Researcher: The target is a bacterial SRPBCC domain-containing protein.

Target sequence: MGNSSSTFEVRVTREFPVPVDSAYAAWTTPELLMQWWGPLGFTCPVANLDVRVGGVSLVAMRAPAQFGGGDMFNTWTYTLVDPPNRLEFEMRFTDANGEAISPADVGIPAGVPDTVPHVVTFASVGEGGSRLSVTEYGYTVEEARDGSQAGLDQCLDKLATLLGDGSTAAVDTRR

Starting minibinder: MDEYERLLEEMEKELREMGKEMKKLKKEGDKKAEKEVRKAYYKLFNKYLILDDRYRRRRRRRRRR

Predicted structure:
Amino acid sequence: MGNSSSTFEVRVTREFPVPVDSAYAAWTTPELLMQWWGPLGFTCPVANLDVRVGGVSLVAMRAPAQFGGGDMFNTWTYTLVDPPNRLEFEMRFTDANGEAISPADVGIPAGVPDTVPHVVTFASVGEGGSRLSVTEYGYTVEEARDGSQAGLDQCLDKLATLLGDGSTAAVDTRR
Amino acid sequence: MDEYERLLEEMEKELREMGKEMKKLKKEGDKKAEKEVRKAYYKLFNKYLILDDRYRRRRRRRRRR
Repeated sequence: MGNSSSTFEVRVTREFPVPVDSAYAAWTTPELLMQWWGPLGFTCPVANLDVRVGGVSLVAMRAPAQFGGGDMFNTWTYTLVDPPNRLEFEMRFTDANGEAISPADVGIPAGVPDTVPHVVTFASVGEGGSRLSVTEYGYTVEEARDGSQAGLDQCLDKLATLLGDGSTAAVDTRR
Repeated sequence: MDEYERLLEEMEKELREMGKEMKKLKKEGDKKAEKEVRKAYYKLFNKYLILDDRYRRRRRRRRRR
């Protein structure tokens, strides 16, 4: 049994020295996501999150000047929200207003589908640690999958720095 | 300088120049040319990400403390 025989999956797993709730919060709290979303050198200037089944988050990653600048927008439409253990969402490329566009229309190379399903899982490991797994589906060209996986891997390197230096503990929720 | 470092630096320079060209073409209203440059940009950036991620992992293995 399997999905399409011509598709490739992104699959990245990481462990963090923080509880599952903290790892989950990093994906679902705009102020946190804005600190780590995007490959190395990129920033995340937009994180308008609506984390609920059927909700639509609008996120952007901004290229640094050394890569010519520019923003890439995506929507995440949630199909499952099971705090703190699991998120499922469908990612689409969009303009700055959140209107869906095909990857080809913005110049993304062949092999990236119009909609990229994501599954994000969070599990407790040991005392106080967590294991994050991210799976992306639908890539039809291996190089497209490889580049997306490298990009995600770099995002998760930034997340590891954020969670390992205690920055999430500094978020003041007593406003 | 490591051959990987030189290649990454050349890719970064090329990506930066393509970014400038996209901005110029957008200002001129040449959407078709802008899209073609953006396509080349993302293709190169995809290769850059793969190589950069691999290089960073290789460099961590070589550094000793």

Modeller: Every structure and outcome here is a computed prediction, and none has been confirmed by experiment.

Researcher: If Y42F/K43M were the only difference from the starting binder, would binding remain the same?

Modeller: Yes, predicted binding stays about the same, so the start remains the current lead. Like the tyrosine before it, Phe42 in the binder's second helix lies against target Met72, Gly107, Ile108 and Pro109, suggesting the hydroxyl is dispensable. Binder Met43 rests on Pro109, which the lysine only grazes.

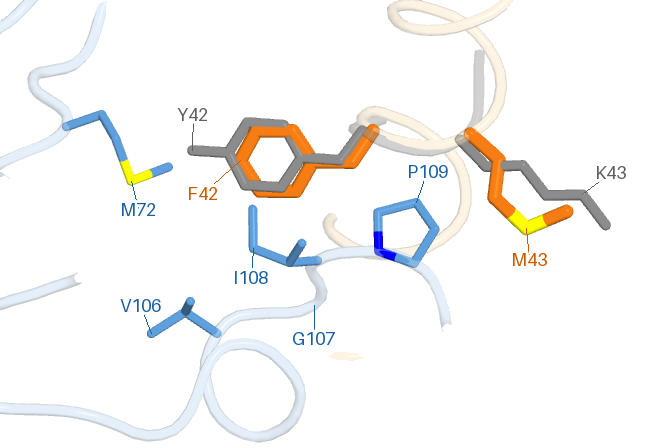
Y42F/K43M, with old side chains in gray, new ones in orange, and target Met72 and Val106 to Pro109 in blue. Here and below, any dashes link polar atoms that lie close in one sampled model; a bond that most other predictions lack is treated as absent in the text.

Researcher: Would the K35H variant outcompete the current lead?

Modeller: Plausibly not; they look evenly matched in the prediction, so the lysine stays. Either side chain at this second-helix position touches target Asp105. Histidine adds hydrogen bonds to the backbone of target Ala104 and Asp105, without evident benefit.

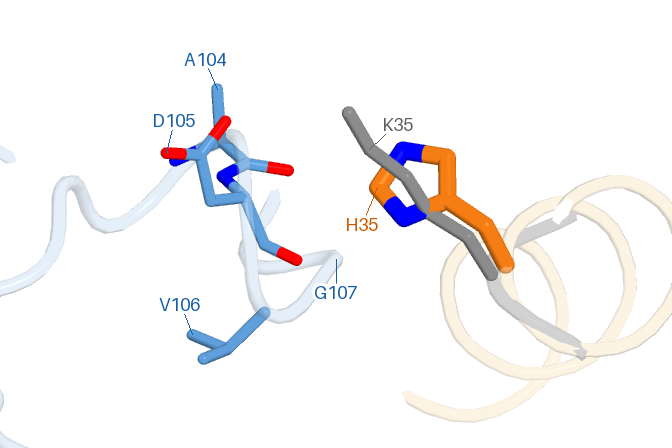
K35H beside target Ala104 to Gly107.

Researcher: Is Y41K/D53L harmful or helpful to the complex?

Modeller: Very harmful, by prediction, and the pair is dropped. Binder Tyr41 leans on target Phe67 and hydrogen-bonds to its backbone, whereas lysine meets target Gly68 instead. Further along the second helix, Leu53 keeps contact with target Ala150 and removes a negative charge near target Asp153. Losing the aromatic contact may be the cause, but neither mutation is tested alone.

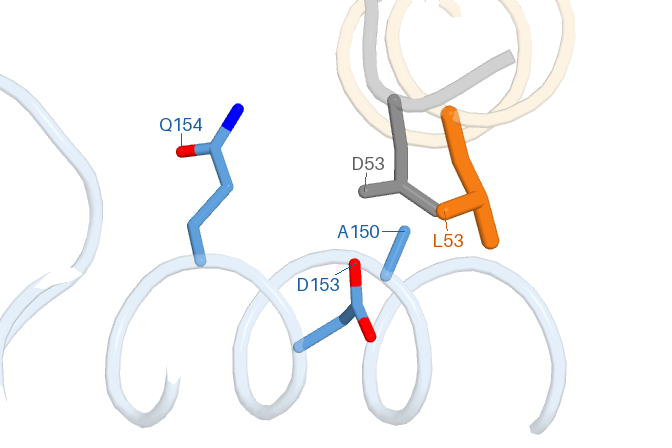
D53L with target Ala150, Asp153 and Gln154.

Researcher: With Y42R/F45L as the only difference, would binding remain the same?

Modeller: No, it is predicted to fall sharply, and neither mutation is kept. In the current lead, Tyr42 covers target Met72 and the Gly107 to Pro109 loop, while binder Phe45 meets the target's Phe42 and Phe67. The variant cannot be placed reliably, perhaps because these largely nonpolar patches need one or both rings.

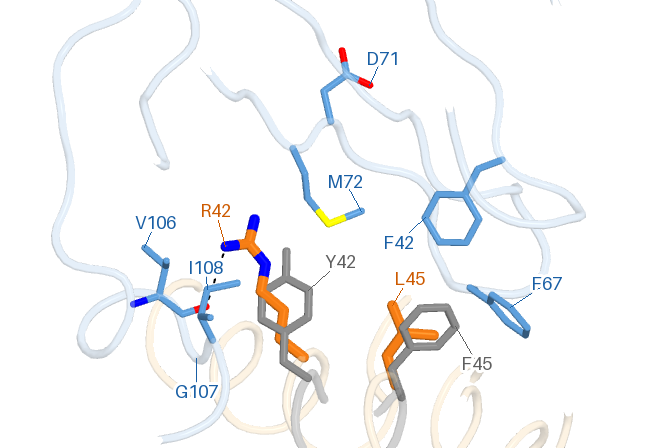
Y42R/F45L among target residues including Phe42, Phe67, Met72 and Ile108.

Researcher: Would L49V/D53L outcompete the current lead for the target?

Modeller: No, it is expected to lose heavily and is set aside. Binder Leu49 normally touches target Pro39, and binder Asp53 touches target Ala150. The variant has no dependable binding arrangement to inspect. Valine is shorter and less suited to a helix, which might matter, though Leu53 could also contribute.

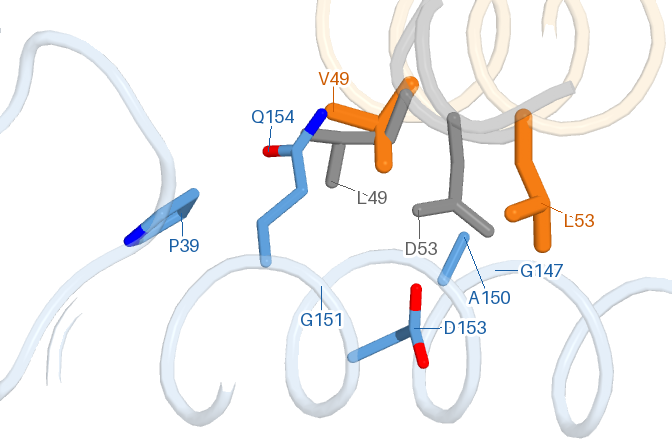
L49V/D53L near target Pro39, Ala150, Asp153 and Gln154.

Researcher: Is D52L harmful or helpful?

Modeller: Helpful in the prediction, and this variant becomes the current lead. Binder Asp52, in the second helix, hydrogen-bonds to target Gln154; leucine instead nestles against target Leu40 and Gln154. Binder Leu49 gains contact with target Gly151 and a backbone hydrogen bond to Gln154, while binder Lys23 reaches target Gly68. A nonpolar side chain probably suits the neighbourhood of Leu40 better than a charge does.

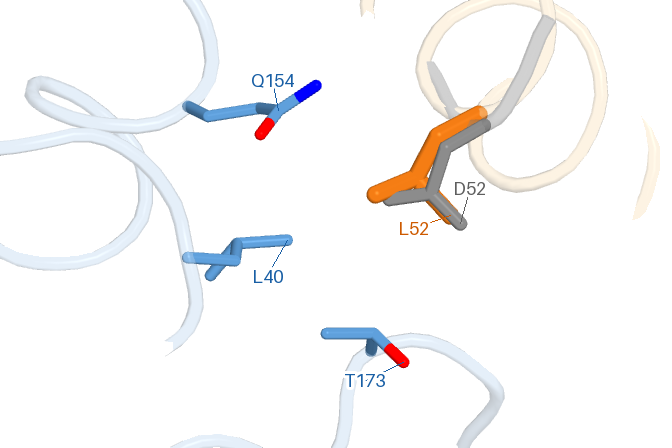
D52L with target Leu40, Gln154 and Thr173.

Researcher: If N46F were added to that new lead, would binding remain the same?

Modeller: Yes, modelled binding is about level, so binder Asn46 stays. Its hydrogen bond to the backbone of target Glu143 gives way to ring contacts with target Pro109, Val112, Ala144 and Gly147. The new packing may just repay the lost bond.

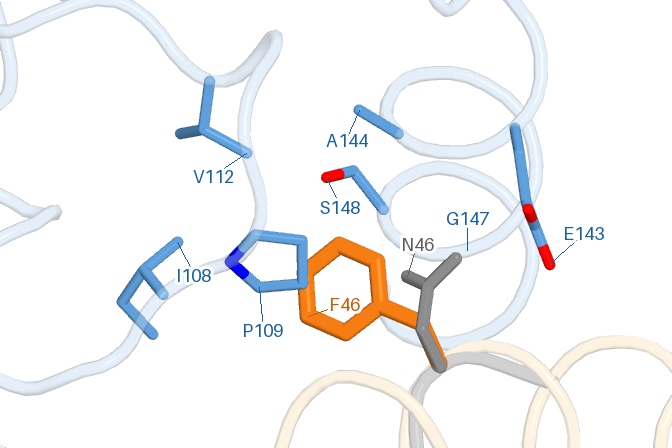
N46F among target residues including Pro109, Val112, Glu143 and Gly147.

Researcher: Would E12L/D53H outcompete the current lead?

Modeller: No, it is predicted to lose by a wide margin and is discarded. Position 12, in the binder's first helix, still touches target Phe67, and binder His53 gains a hydrogen bond to target Asp153. However, binder Leu49 loses its hold on target Pro39, Gly151 and Gln154. That disturbance may explain the result, though either mutation could cause it.

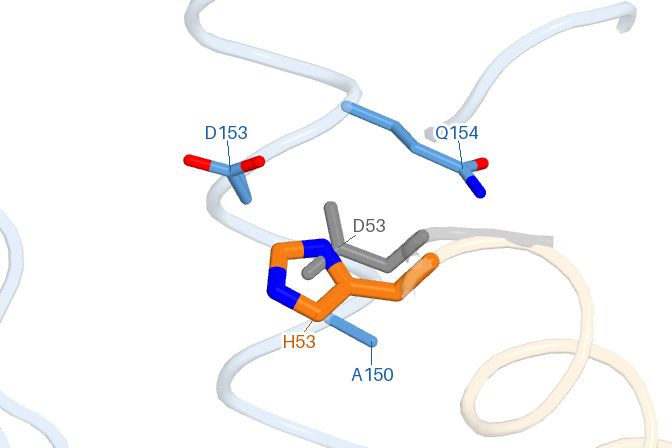
D53H beside target Ala150, Asp153 and Gln154.

Researcher: Does L49M/I50P harm or help the complex?

Modeller: It harms the modelled complex severely, so the current lead stands. Both binder Leu49 and Ile50, which sits against target Asp146 and Gly147, are replaced, and no trustworthy placement emerges. Proline lacks the backbone hydrogen a helix needs and may distort the second helix, but methionine's share is unknown.

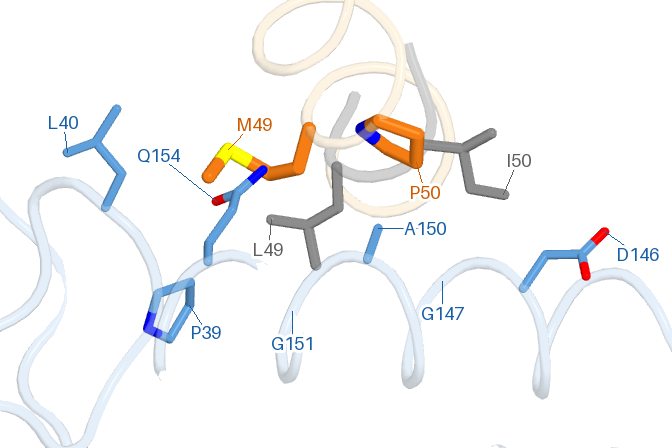
L49M/I50P near target Pro39, Asp146, Gly147 and Gln154.

Researcher: Would binding remain the same with only E5S/D53N changed?

Modeller: Yes, computed binding hardly moves, and the pair is not adopted. Binder position 5 has no lasting target contact either way. Binder Asn53 replaces the like-charge approach to target Asp153 with a hydrogen bond, but binder Leu49 and Leu52 lose packing against target Gly151 and Gln154 respectively, possibly cancelling any gain.

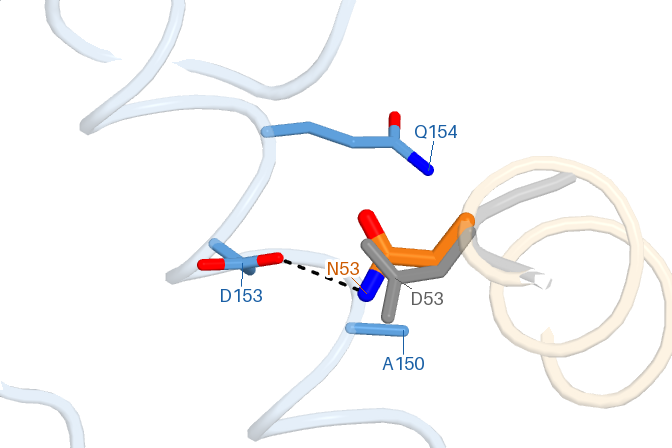
D53N with target Ala150, Asp153 and Gln154.

Researcher: Would K39H/R56V beat the current lead to the target?

Modeller: Plausibly not; the predictions are comparable, and nothing carries forward. Binder His39 keeps the lysine's contact with target Gly107 and adds Pro109. Binder Arg56 touches target Leu40 and forms a salt bridge with Asp157, whereas valine only brushes them. Either that bridge matters little or the histidine compensates.

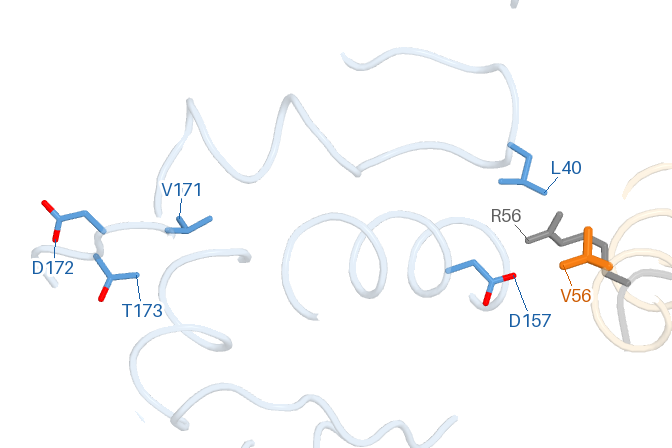
R56V near target Leu40, Asp157 and Val171 to Thr173.

Researcher: Is N46L/L49V harmful or helpful?

Modeller: Strongly harmful in the prediction, so both are dropped. Binder Leu46 trades the hydrogen bond to target Glu143 for packing against Pro109, Glu143 and Gly147. Binder Val49 keeps its backbone bond to target Gln154 but shifts from Pro39 and Gly151 to Gly147 and Ala150. Both rounds containing Val49 fare badly, hinting that leucine's reach matters, although neither isolates it.

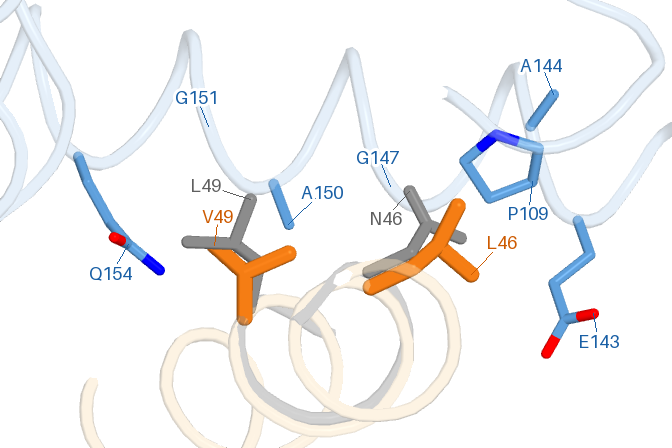
N46L/L49V with target residues including Pro109, Glu143, Gly147 and Gln154.

Researcher: If L15N/I50W were the only difference, would binding hold steady?

Modeller: No, predicted binding drops steeply, and the pair is rejected. Leu15, in the binder's first helix, normally gives target Phe67 a nonpolar partner, while binder Ile50 fits against the target helix at Gly147. Asparagine may be too polar or tryptophan too bulky, but the variant's position is too uncertain to tell.

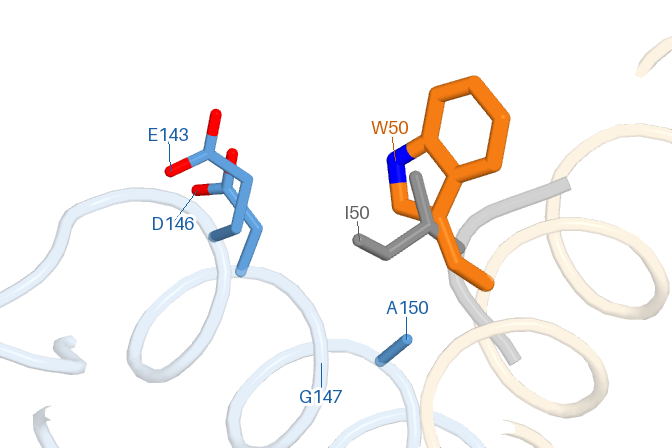
I50W beside target Glu143, Asp146, Gly147 and Ala150.

Researcher: Would E9Q/I50L outcompete the current lead?

Modeller: No, it is expected to fall far behind and is not kept. No convincing bound structure emerges, despite the conservative swaps. Binder Glu9 makes no consistent target contact, so suspicion falls on losing the shape of binder Ile50 against target Asp146 and Gly147. That remains an inference from paired mutations.

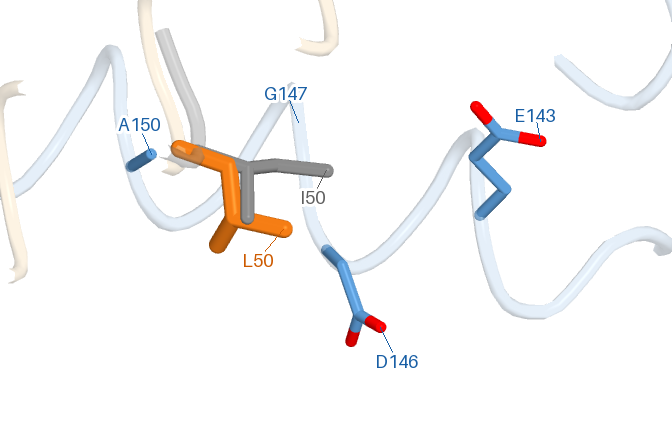
I50L beside target Glu143, Asp146, Gly147 and Ala150.

Researcher: Is E9K/K39V harmful or helpful to the complex?

Modeller: Neither; it is predicted to be roughly neutral, leaving the current lead unchanged. Binder position 9 still has no stable partner, and binder Val39 touches target Gly107 as the lysine does. Binder Lys35 gains a salt bridge to target Asp105 and binder Arg38 gains hydrogen bonds to that loop's backbone, while binder Tyr42 loses target Pro109.

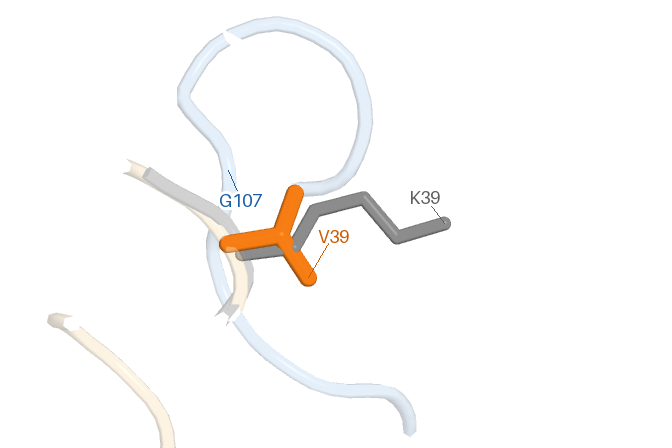
K39V next to target Gly107.

Researcher: With Y42V alone, would binding remain the same?

Modeller: No, modelled binding decreases greatly, so the tyrosine stays. Binder Val42 still touches target Gly107 and Pro109 but no longer reaches Met72 or Ile108, and binder Leu49 loses target Gly151. A small branched side chain seems unable to cover the patch that a ring spans.

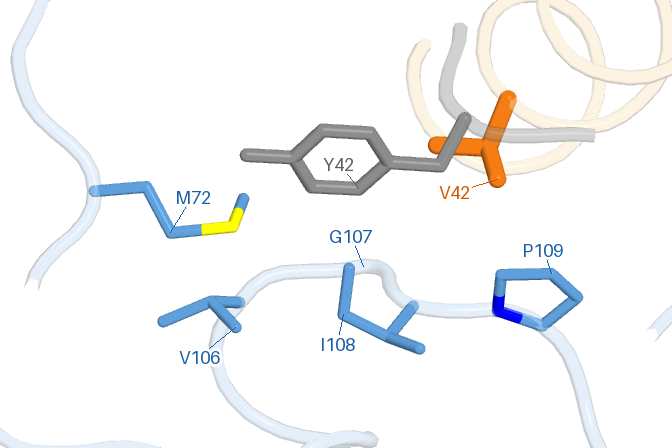
Y42V with target Met72 and Val106 to Pro109.

Researcher: Would the R16V variant outcompete the current lead?

Modeller: Plausibly not; they are computed to be about equal, and the arginine is retained. This first-helix position switches from target Gln66 to Phe67, while binder Glu12, Lys23 and Leu49 lose target Phe67, Gly68 and Gly151 respectively. The new nonpolar contact may offset those losses.

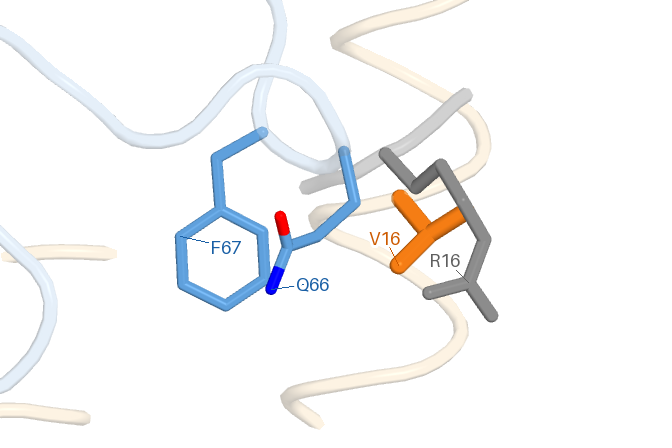
R16V beside target Gln66 and Phe67.

Researcher: Is E12D/K31Y harmful or helpful?

Modeller: Helpful, by prediction, and both mutations join D52L in the current lead. Binder Asp12 touches target Phe67 as the glutamate does, and position 31 in the binder's second helix has no persistent contact before or after. Elsewhere, binder Arg16 gains Phe67, binder Lys35 forms a salt bridge with target Asp105, and binder Arg38 exchanges packing against target Val106 for a hydrogen bond to its backbone. Binder Tyr41 loses its hydrogen bond to Phe67. Contacts at the mutated positions don't explain the gain, and neither mutation can be credited alone.

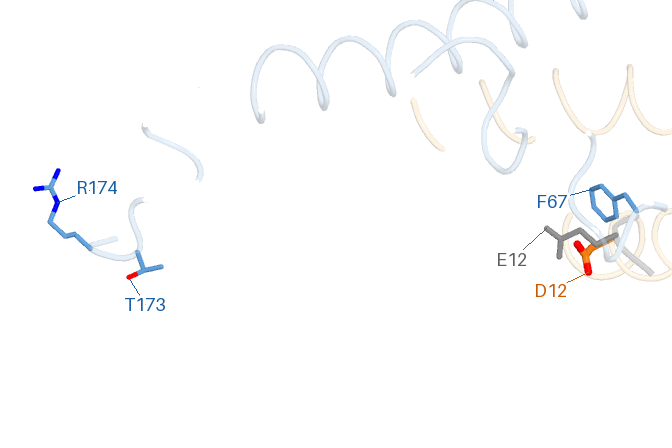
E12D with target Phe67, Thr173 and Arg174.

Researcher: If Y42M were the only difference from this lead, would binding remain the same?

Modeller: No, it is predicted to decrease, and the mutation is dropped. Of the tyrosine's partners, binder Met42 keeps only target Gly107. Binder Tyr41 regains its hydrogen bond, but binder Arg38 loses its bond to target Val106 and binder Lys39 leaves Gly107. A flexible chain appears to be a poor substitute for a flat ring.

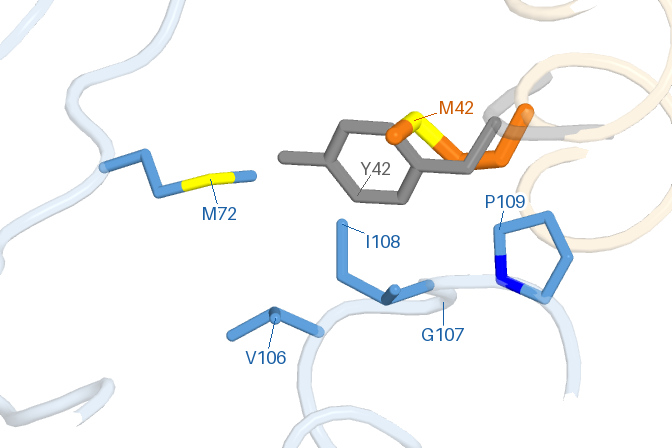
Y42M with target Met72 and Val106 to Pro109.

Researcher: Which design comes out best overall?

Modeller: The one carrying E12D/K31Y/D52L, which has a confidently modelled interface and is predicted to bind better than the start.

Final sequence: MDEYERLLEEMDKELREMGKEMKKLKKEGDYKAEKEVRKAYYKLFNKYLILLDRYRRRRRRRRRR

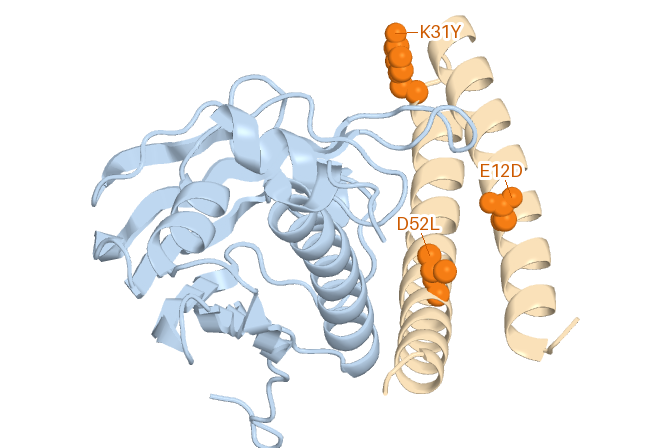
The whole final complex, with the target in pale blue, the binder in pale orange and the E12D/K31Y/D52L side chains as orange spheres.

Researcher: What does this target want from a binder?

Modeller: The predictions favor an interface carried mainly by the binder's second helix. The clearest preferences are an aromatic ring at binder position 42, spanning target Met72 and the Gly107 to Pro109 loop, and leucine over aspartate at binder position 52, near target Leu40 and Gln154.

Paired mutations suggest, less directly, keeping binder Leu49 against target Pro39 and binder Ile50 against target Asp146 and Gly147. They also point to keeping binder Leu15, Tyr41 and Phe45 as hydrophobic partners for the target's Phe67 and Phe42. Binder Asp12 and Tyr31 are favored together, while binder positions 16, 35, 39, 43 and 56 tolerate the substitutions tried, and 46 accepts phenylalanine.

The predictions argue against nonaromatic residues at binder position 42, and against the combinations that replace Leu49 or Ile50 or put leucine or histidine at 53, where asparagine is tolerated. They give little reason to add a hydrogen bond at the expense of that nonpolar packing.